# Shaping a minibinder against a Mycena Y3-like protein

The target is a protein from the fungus Mycena that contains a glycan binding protein Y3-like domain. Its site centers on a mostly helical surface where aromatic side chains lie among polar and acidic ones.

Target sequence: MFQNLISLLTVAVLATMANAEGCYNGGNTNASPCYYQFSEDFCSDVVYGTRSECHVLDSKTRCDFSVTGPSGNPAYSDCVYAMAQLNYFCSETGGLKTVNGYQYKLDPNDGGSC

The starting design, an 87-residue minibinder with four helices: LKELFAKLEESMTEEQLIKLISRIESAHLYMYKNEETMSLEEDKKLMEKVKEELLETNPEEQHELIEEFIEGVLEMHKERKAARAAQ

Folding the sequences together gives this model.
Amino acid sequence: MFQNLISLLTVAVLATMANAEGCYNGGNTNASPCYYQFSEDFCSDVVYGTRSECHVLDSKTRCDFSVTGPSGNPAYSDCVYAMAQLNYFCSETGGLKTVNGYQYKLDPNDGGSC
Amino acid sequence: LKELFAKLEESMTEEQLIKLISRIESAHLYMYKNEETMSLEEDKKLMEKVKEELLETNPEEQHELIEEFIEGVLEMHKERKAARAAQ
């Protein structure tokens, strides 16, 4: 269980930044389990430009992650920031967020197989 | 507390804010993955302490204070984990 201080710090700072991302439409699939279980691993992997990963959450749900962009290494901190924005502002659907030239995807989908 | 963080935001660049959020959430994700939680009472005590220290700190230095707080929480977690492993 994570507490008021950590959530308050994150939400307060996020609320003051430009939100140019798009939440997906339709579906009511909670993105938060995907964020909490797999985002650290996705953002920690070595990345050159564009990468995607699929993770099975359970028998009914999978988590699709991606980063899309030019050659080079997307920053770990940018990736975590993007995923946090998608979790806190697009928690019911997931979505897309662009940070420093790279587009990040957090996408909970029906179908528990990759 | 929102007014305090609005002042903090005015003193930081976008890159600094991204790194701050990333630092906070990286700690959050680490604790989730390791099934670590803080009790409600511990959270309240830390909240009051951080709030008092932020009110006494220049806006330009407040992000460093938040980073030090996060490092302290992570270190406390590592110490507790090590103590459990030694049993």

Nothing here rests on a binding experiment; all structures and outcomes are computed.

In the starting model, binder helix 2 runs along the site. Its E25 hydrogen bonds to target T10, Y35 and Y88, its S26 hydrogen bonds to target Y76, and its K33 pairs with target D41. All four binder helices also meet the target's hydrophobic N-terminal segment. Each trial mutates the baseline, meaning the best design so far, and is judged against it.

## Around the target's N-terminal segment

Trial 1 makes A6M in helix 1, and the prediction is essentially unchanged. The alanine has no stable partner, and the longer methionine only grazes target T16. Binder M38 and V73 pick up packing against target F2, but this brings no net benefit, and the starting design remains the baseline.

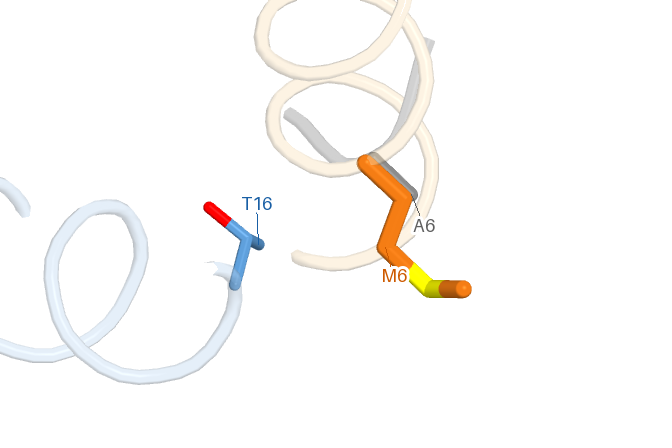
A6M beside target T16, with the old side chain in gray, the new one in orange and the target residue in blue. These views use one predicted model apiece and draw its polar contacts as dashes; the text counts only contacts that most of the models share.

In trial 2, V50A in helix 3 is predicted to bind worse. The valine rests against target L5, whereas the alanine variant has no reliable placement on the target. Removing two methyl groups probably loosens a hydrophobic contact that this pose uses.

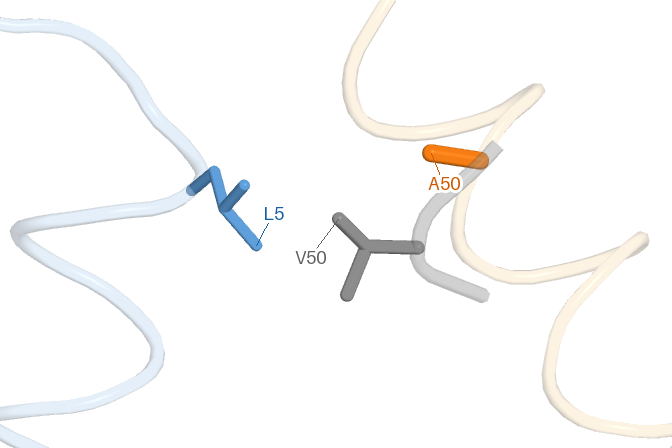
V50A and target L5, with the variant laid onto the earlier design's pose.

Trial 3, E9D in helix 1, comes out far behind in the prediction. Binder E9 lies against target T16, and with aspartate the binding mode becomes uncertain. The charge is preserved, so the likely cause is aspartate's shorter reach or its poorer fit to a helix.

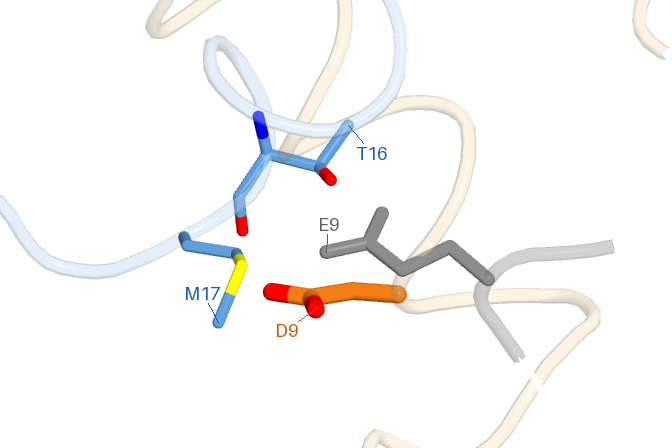
E9D near target T16 and M17, with the variant superimposed on the earlier pose.

Trial 4 combines I18L in helix 2 with I66E in helix 4, for a large predicted loss. Binder I18 sits against target Y81, and I66 just brushes target L9; the double mutant is not placed convincingly. Altered branching beside the tyrosine could be responsible, as could a new charge at a hydrophobic position, and the trial cannot separate them.

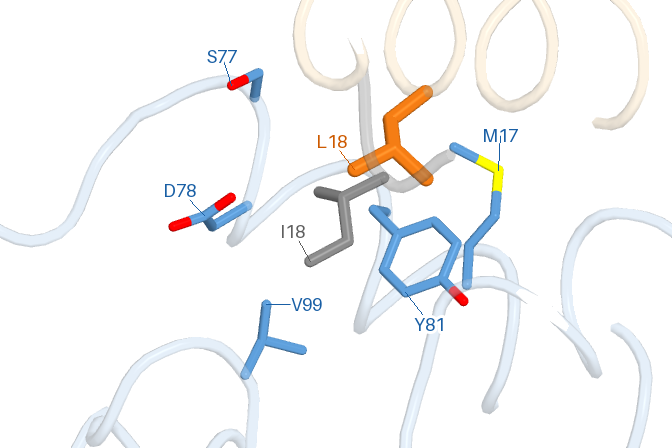
I18L among target M17, S77, D78, Y81 and V99.

With L40R in helix 3, trial 5 finishes level by the score. The leucine makes only glancing contact with target Q3, and the arginine finds no lasting partner. Elsewhere, binder F69 gains packing with target L9 while binder E25 loses it with target A84. This peripheral position seems to tolerate a charge, but the mutation is not kept.

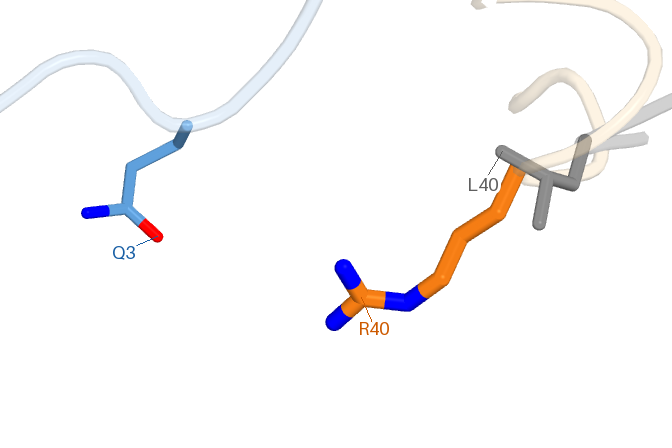
L40R beside target Q3.

Trial 6 puts H28L into helix 2 and is far inferior by the score. The histidine nestles against target F2, I6 and Y36, and the leucine variant has no well-defined pose. Although those neighbors are largely hydrophobic, a flat, partly polar ring may suit their aromatic surfaces better than a branched aliphatic group does.

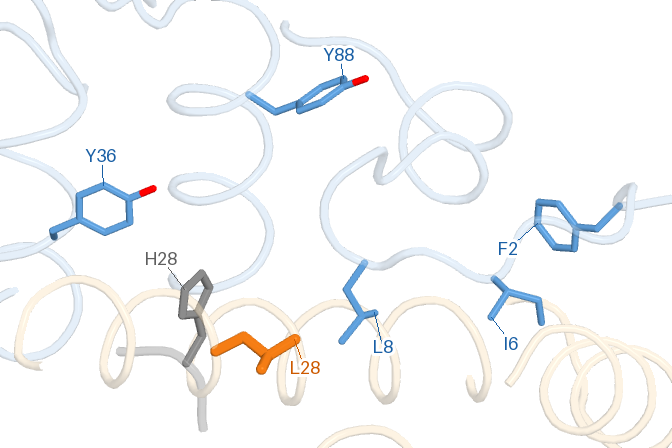
H28L with target F2, I6, L8, Y36 and Y88.

## Helices 1 and 2 and the aromatic face

Trial 7 makes S11A in helix 1 and is predicted to bind far better, becoming the new baseline. Neither side chain holds a contact with the target, yet the pose shifts. Binder L1 leaves target L8 for Y88, binder F5 gives up target L9 and A12 and gains A84, and binder K2 now lies against target F89.

Helix 1 thus trades contacts on the N-terminal segment for contacts on the aromatic helical face. Alanine favors a helix more than serine does and may stabilize this arrangement, though that is an inference about an indirect effect.

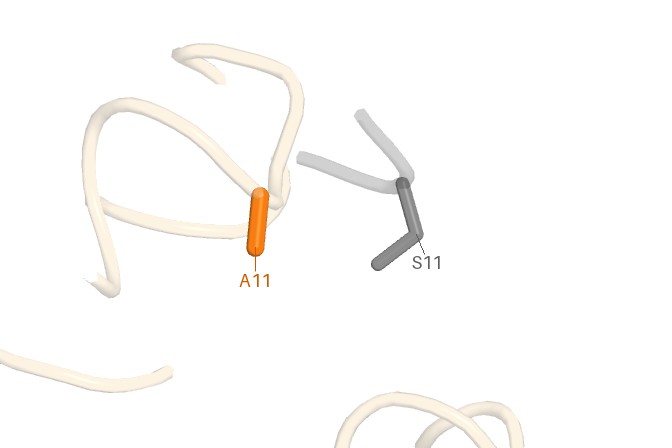
S11A, with the old binder laid onto the new pose and no target residue close enough to draw.

Trial 8 adds I18R and L29W, both in helix 2, to the S11A baseline and falls far behind in the prediction. Binder I18 fits against target S77, Y81 and V99, and binder L29 against target Y35, Y36 and E40. The variant cannot be placed with confidence. A charge in the first patch or a bulky indole in the second could each explain that.

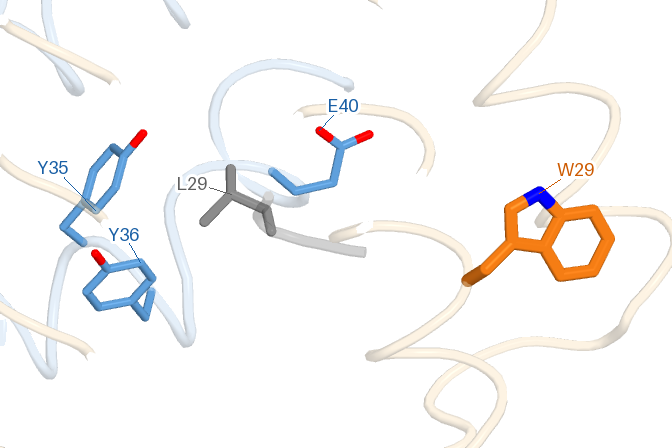
L29W against target Y35, Y36 and E40, with the variant overlaid on the earlier pose.

In trial 9, E9H in helix 1 and E14M in helix 2 together give a large predicted loss. Binder E9 now hydrogen bonds to target Q85 and leans on F89, while E14 only skims target Y81. No dependable pose emerges for the pair. The richer contacts make E9 the more natural suspect, but neither mutation is isolated.

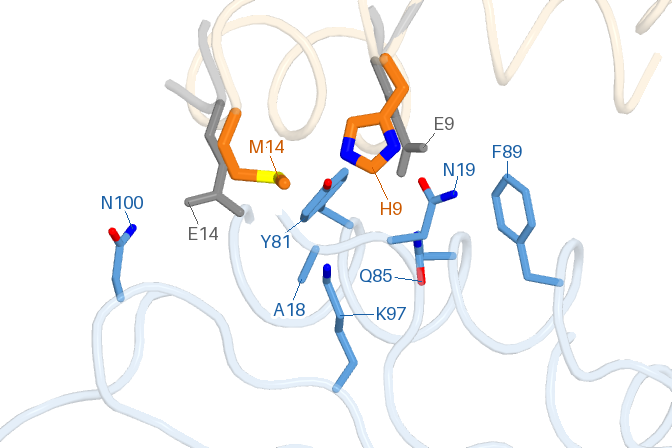
E9H and E14M laid onto the earlier pose, with target residues including Y81, Q85, F89 and K97.

## The salt bridge and the binder's outer positions

Trial 10, R80Q in helix 4, is predicted to bind far worse. The arginine has no persistent target contact in this baseline, yet glutamine leaves the pose unresolved. The baseline's contacts do not explain the result.

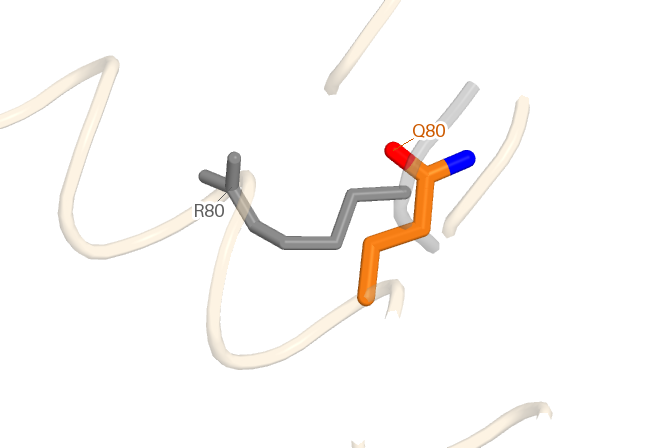
R80Q, with the variant laid onto the earlier pose and no target residue near enough to show.

Trial 11 tries K33R in helix 2, which proves far inferior by the score. The lysine forms a salt bridge with target D41, and the arginine variant lacks a convincing binding mode. Positive charge alone is apparently insufficient: the longer side chain and broad guanidinium group may not fit where lysine's compact amine does.

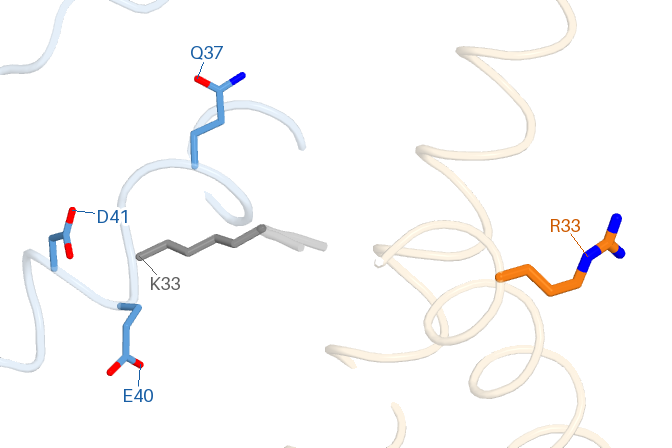
K33R near target Q37, E40 and D41, with the variant superimposed on the earlier pose.

Y30F, also in helix 2, brings a large predicted loss in trial 12. Neither ring engages the target steadily, but the binder shifts, separating its K2 from target F89, its F5 from target A84 and its I18 from target V99. Only a hydroxyl has been removed, which suggests that it helps organize the binder itself.

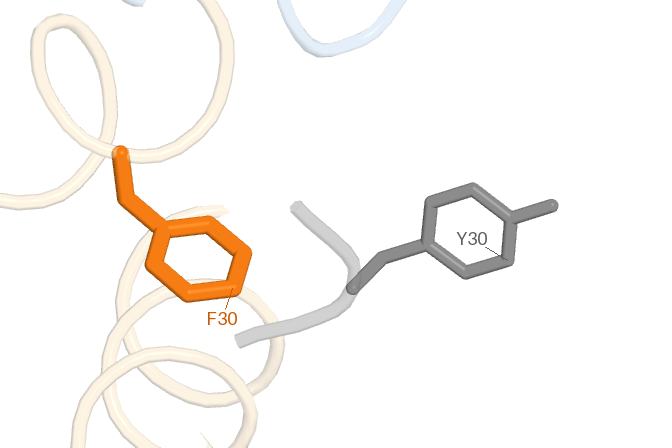
Y30F, with the old binder laid onto the new pose and no target residue within drawing range.

Trial 13 reverses a charge in helix 3 with K49E and comes out far behind in the prediction. The lysine has no regular target partner, and the variant's placement is uncertain. An electrostatic effect is conceivable, but the contacts offer no explanation.

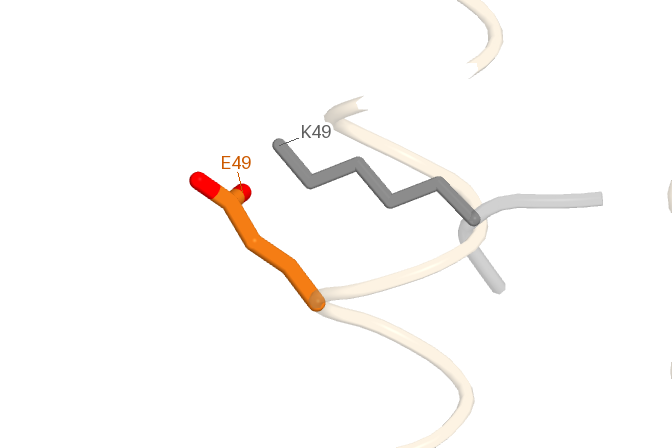
K49E, with the variant overlaid on the earlier pose and no target residue close enough to draw.

In trial 14, K51A in the same helix is predicted to bind far worse. Neither lysine nor alanine holds onto the target, but the pose changes. Binder L1, K2 and F5 lose target Y88, F89 and A84, respectively; F5 returns to target L9 and A12, and binder E9 to target T16. This largely reverses the exchange seen with S11A, supporting the idea that the prediction favors helix 1 on the aromatic face. How K51 influences that choice is unclear.

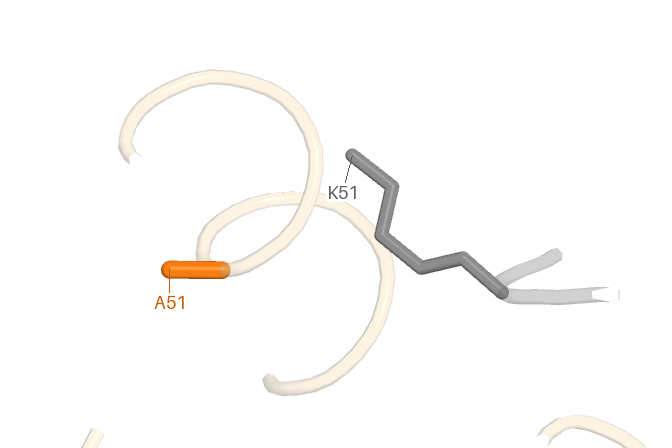
K51A, with the old binder superimposed on the new pose and no target residue near enough to show.

## Hydrogen bonds and packing among the aromatic rings

Trial 15 makes E25L in the middle of helix 2, and the predicted loss is large. The glutamate hydrogen bonds to target Y35 and Y88 while lying against A84 and Y88. With leucine, the model settles on no clear pose. Leucine offers nonpolar surface but cannot accept hydrogen bonds from tyrosine hydroxyls, which is probably what this spot calls for.

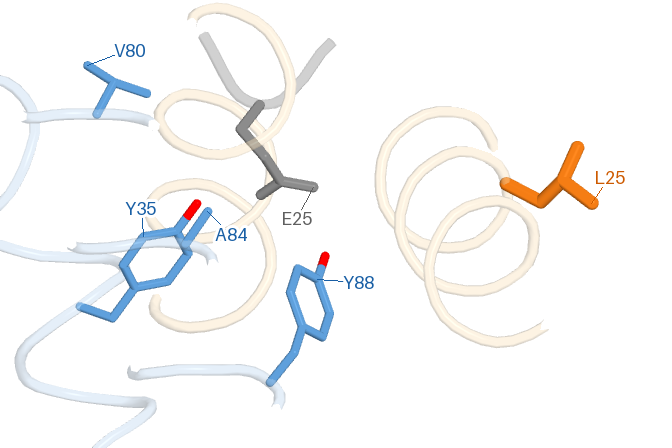
E25L among target Y35, V80, A84 and Y88, with the variant laid onto the earlier pose.

Trial 16 pairs K2H in helix 1 with L29A in helix 2 and is far inferior by the score. The histidine keeps the lysine's contact with target F89. The alanine merely brushes target E40, where leucine covers Y35, Y36 and E40. The pose also shifts, and binder I18 loses target V99. Lost packing at position 29 is the more plausible cause, although K2H may contribute.

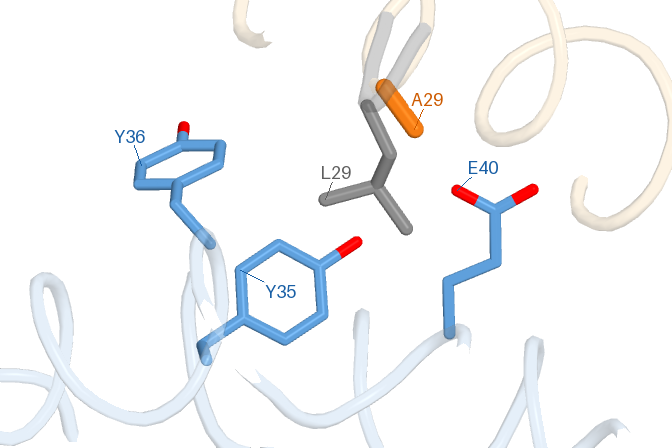
L29A beside target Y35, Y36 and E40.

With E9L in helix 1, trial 17 lands far behind in the prediction. Leucine might cover target F89 as the glutamate does, but its side chain cannot hydrogen bond to target Q85, and the variant has no trustworthy pose. Taken with E9D in the starting pose and the paired E9H, this suggests that both the length and the carboxylate of glutamate matter.

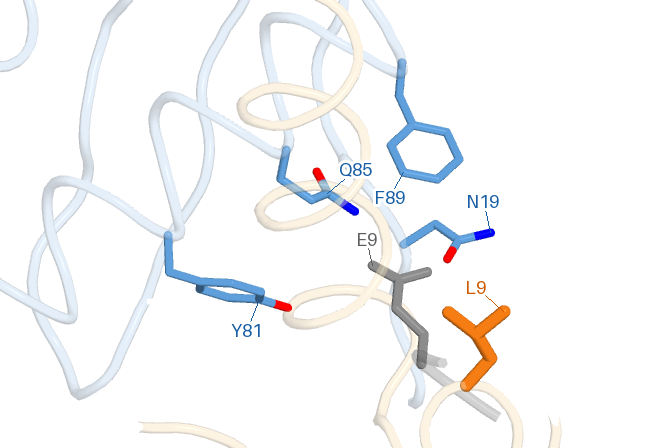
E9L with target N19, Y81, Q85 and F89, the variant overlaid on the earlier pose.

## The rim and beyond

Trial 18 combines K19E in helix 2 with E35I in the following loop, and the design is predicted to bind better. Both mutations join S11A in the baseline. Binder K19 has no stable contact, whereas E19 lightly touches target S77; position 35 has no steady partner before or after. So faint a contact hardly explains the gain. Redistributed surface charge or a changed loop preference might, but neither mutation can be credited alone.

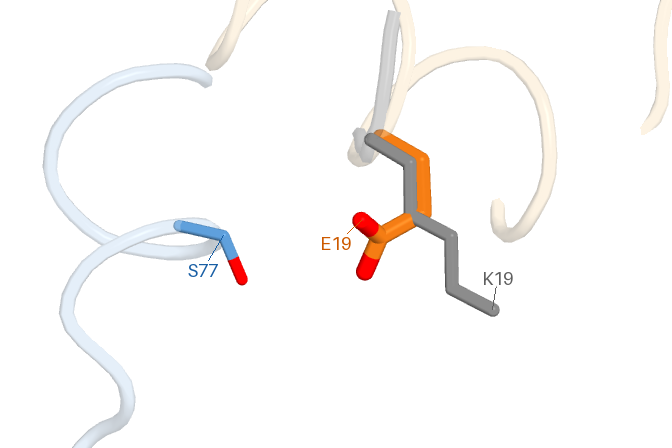
K19E beside target S77.

Trial 19 makes T57V in helix 3 and ties with this baseline in the prediction. Neither side chain maintains contact with the target, and swapping a hydroxyl for a methyl preserves the branched shape, which may be why it is tolerated. The baseline keeps its threonine.

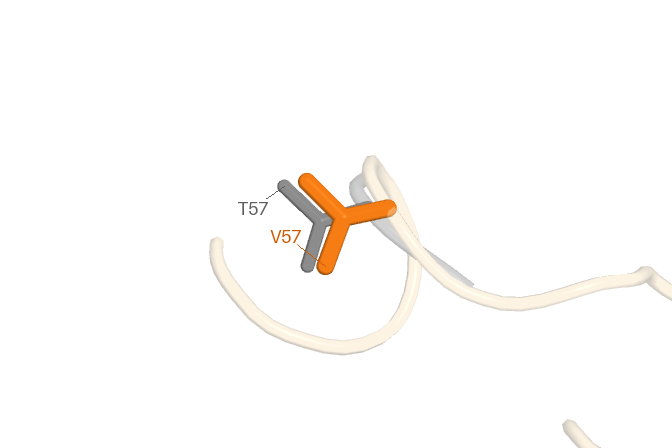
T57V, with no target residue close enough to draw.

## The interface as a whole

The best design is that of trial 18, carrying S11A, K19E and E35I. It is predicted to bind far better than the start, and its interface is modelled with confidence.

Final sequence: LKELFAKLEEAMTEEQLIELISRIESAHLYMYKNIETMSLEEDKKLMEKVKEELLETNPEEQHELIEEFIEGVLEMHKERKAARAAQ

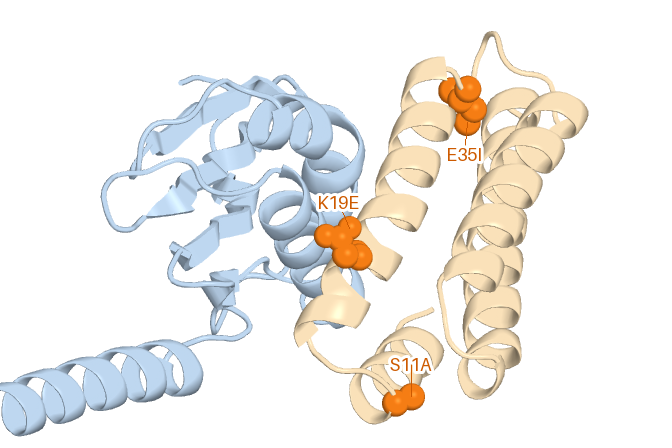
The whole final complex, with the target in pale blue, the binder in pale orange and the side chains that differ from the start as orange spheres.

The predictions favor a binder that lays helices 1 and 2 across the target's aromatic face, with no reliance on the N-terminal segment. On helix 1, an aromatic F5 covers target Y81, A84, Q85, Y88 and F89. On helix 2, medium-sized aliphatic residues meet the tyrosines: L17, I18 and I21 at target Y81, and L29 at target Y35 and Y36. The rings of binder H28 and Y32 also meet target Y36. Of these positions, only H28 is tested by a single mutation, in the starting pose; the others rest on paired mutations or modelled contacts.

The favored polar groups are specific: glutamate at binder position 9 for target Q85, glutamate at 25 for target Y35 and Y88, and lysine at 33 for target D41. Binder S26 adds an untested hydrogen bond to target Y76. The predictions argue against making either glutamate hydrophobic, and even against conservative swaps such as E9D and K33R.

Away from the main contacts, they favor alanine at binder position 11 and the E19 and I35 pair. They also favor retaining Y30, K49, K51 and R80, the last of which reaches target Y36 in the final model. Against this target, a binder residue without a direct contact can still decide the predicted pose, so it should not be assumed free to change.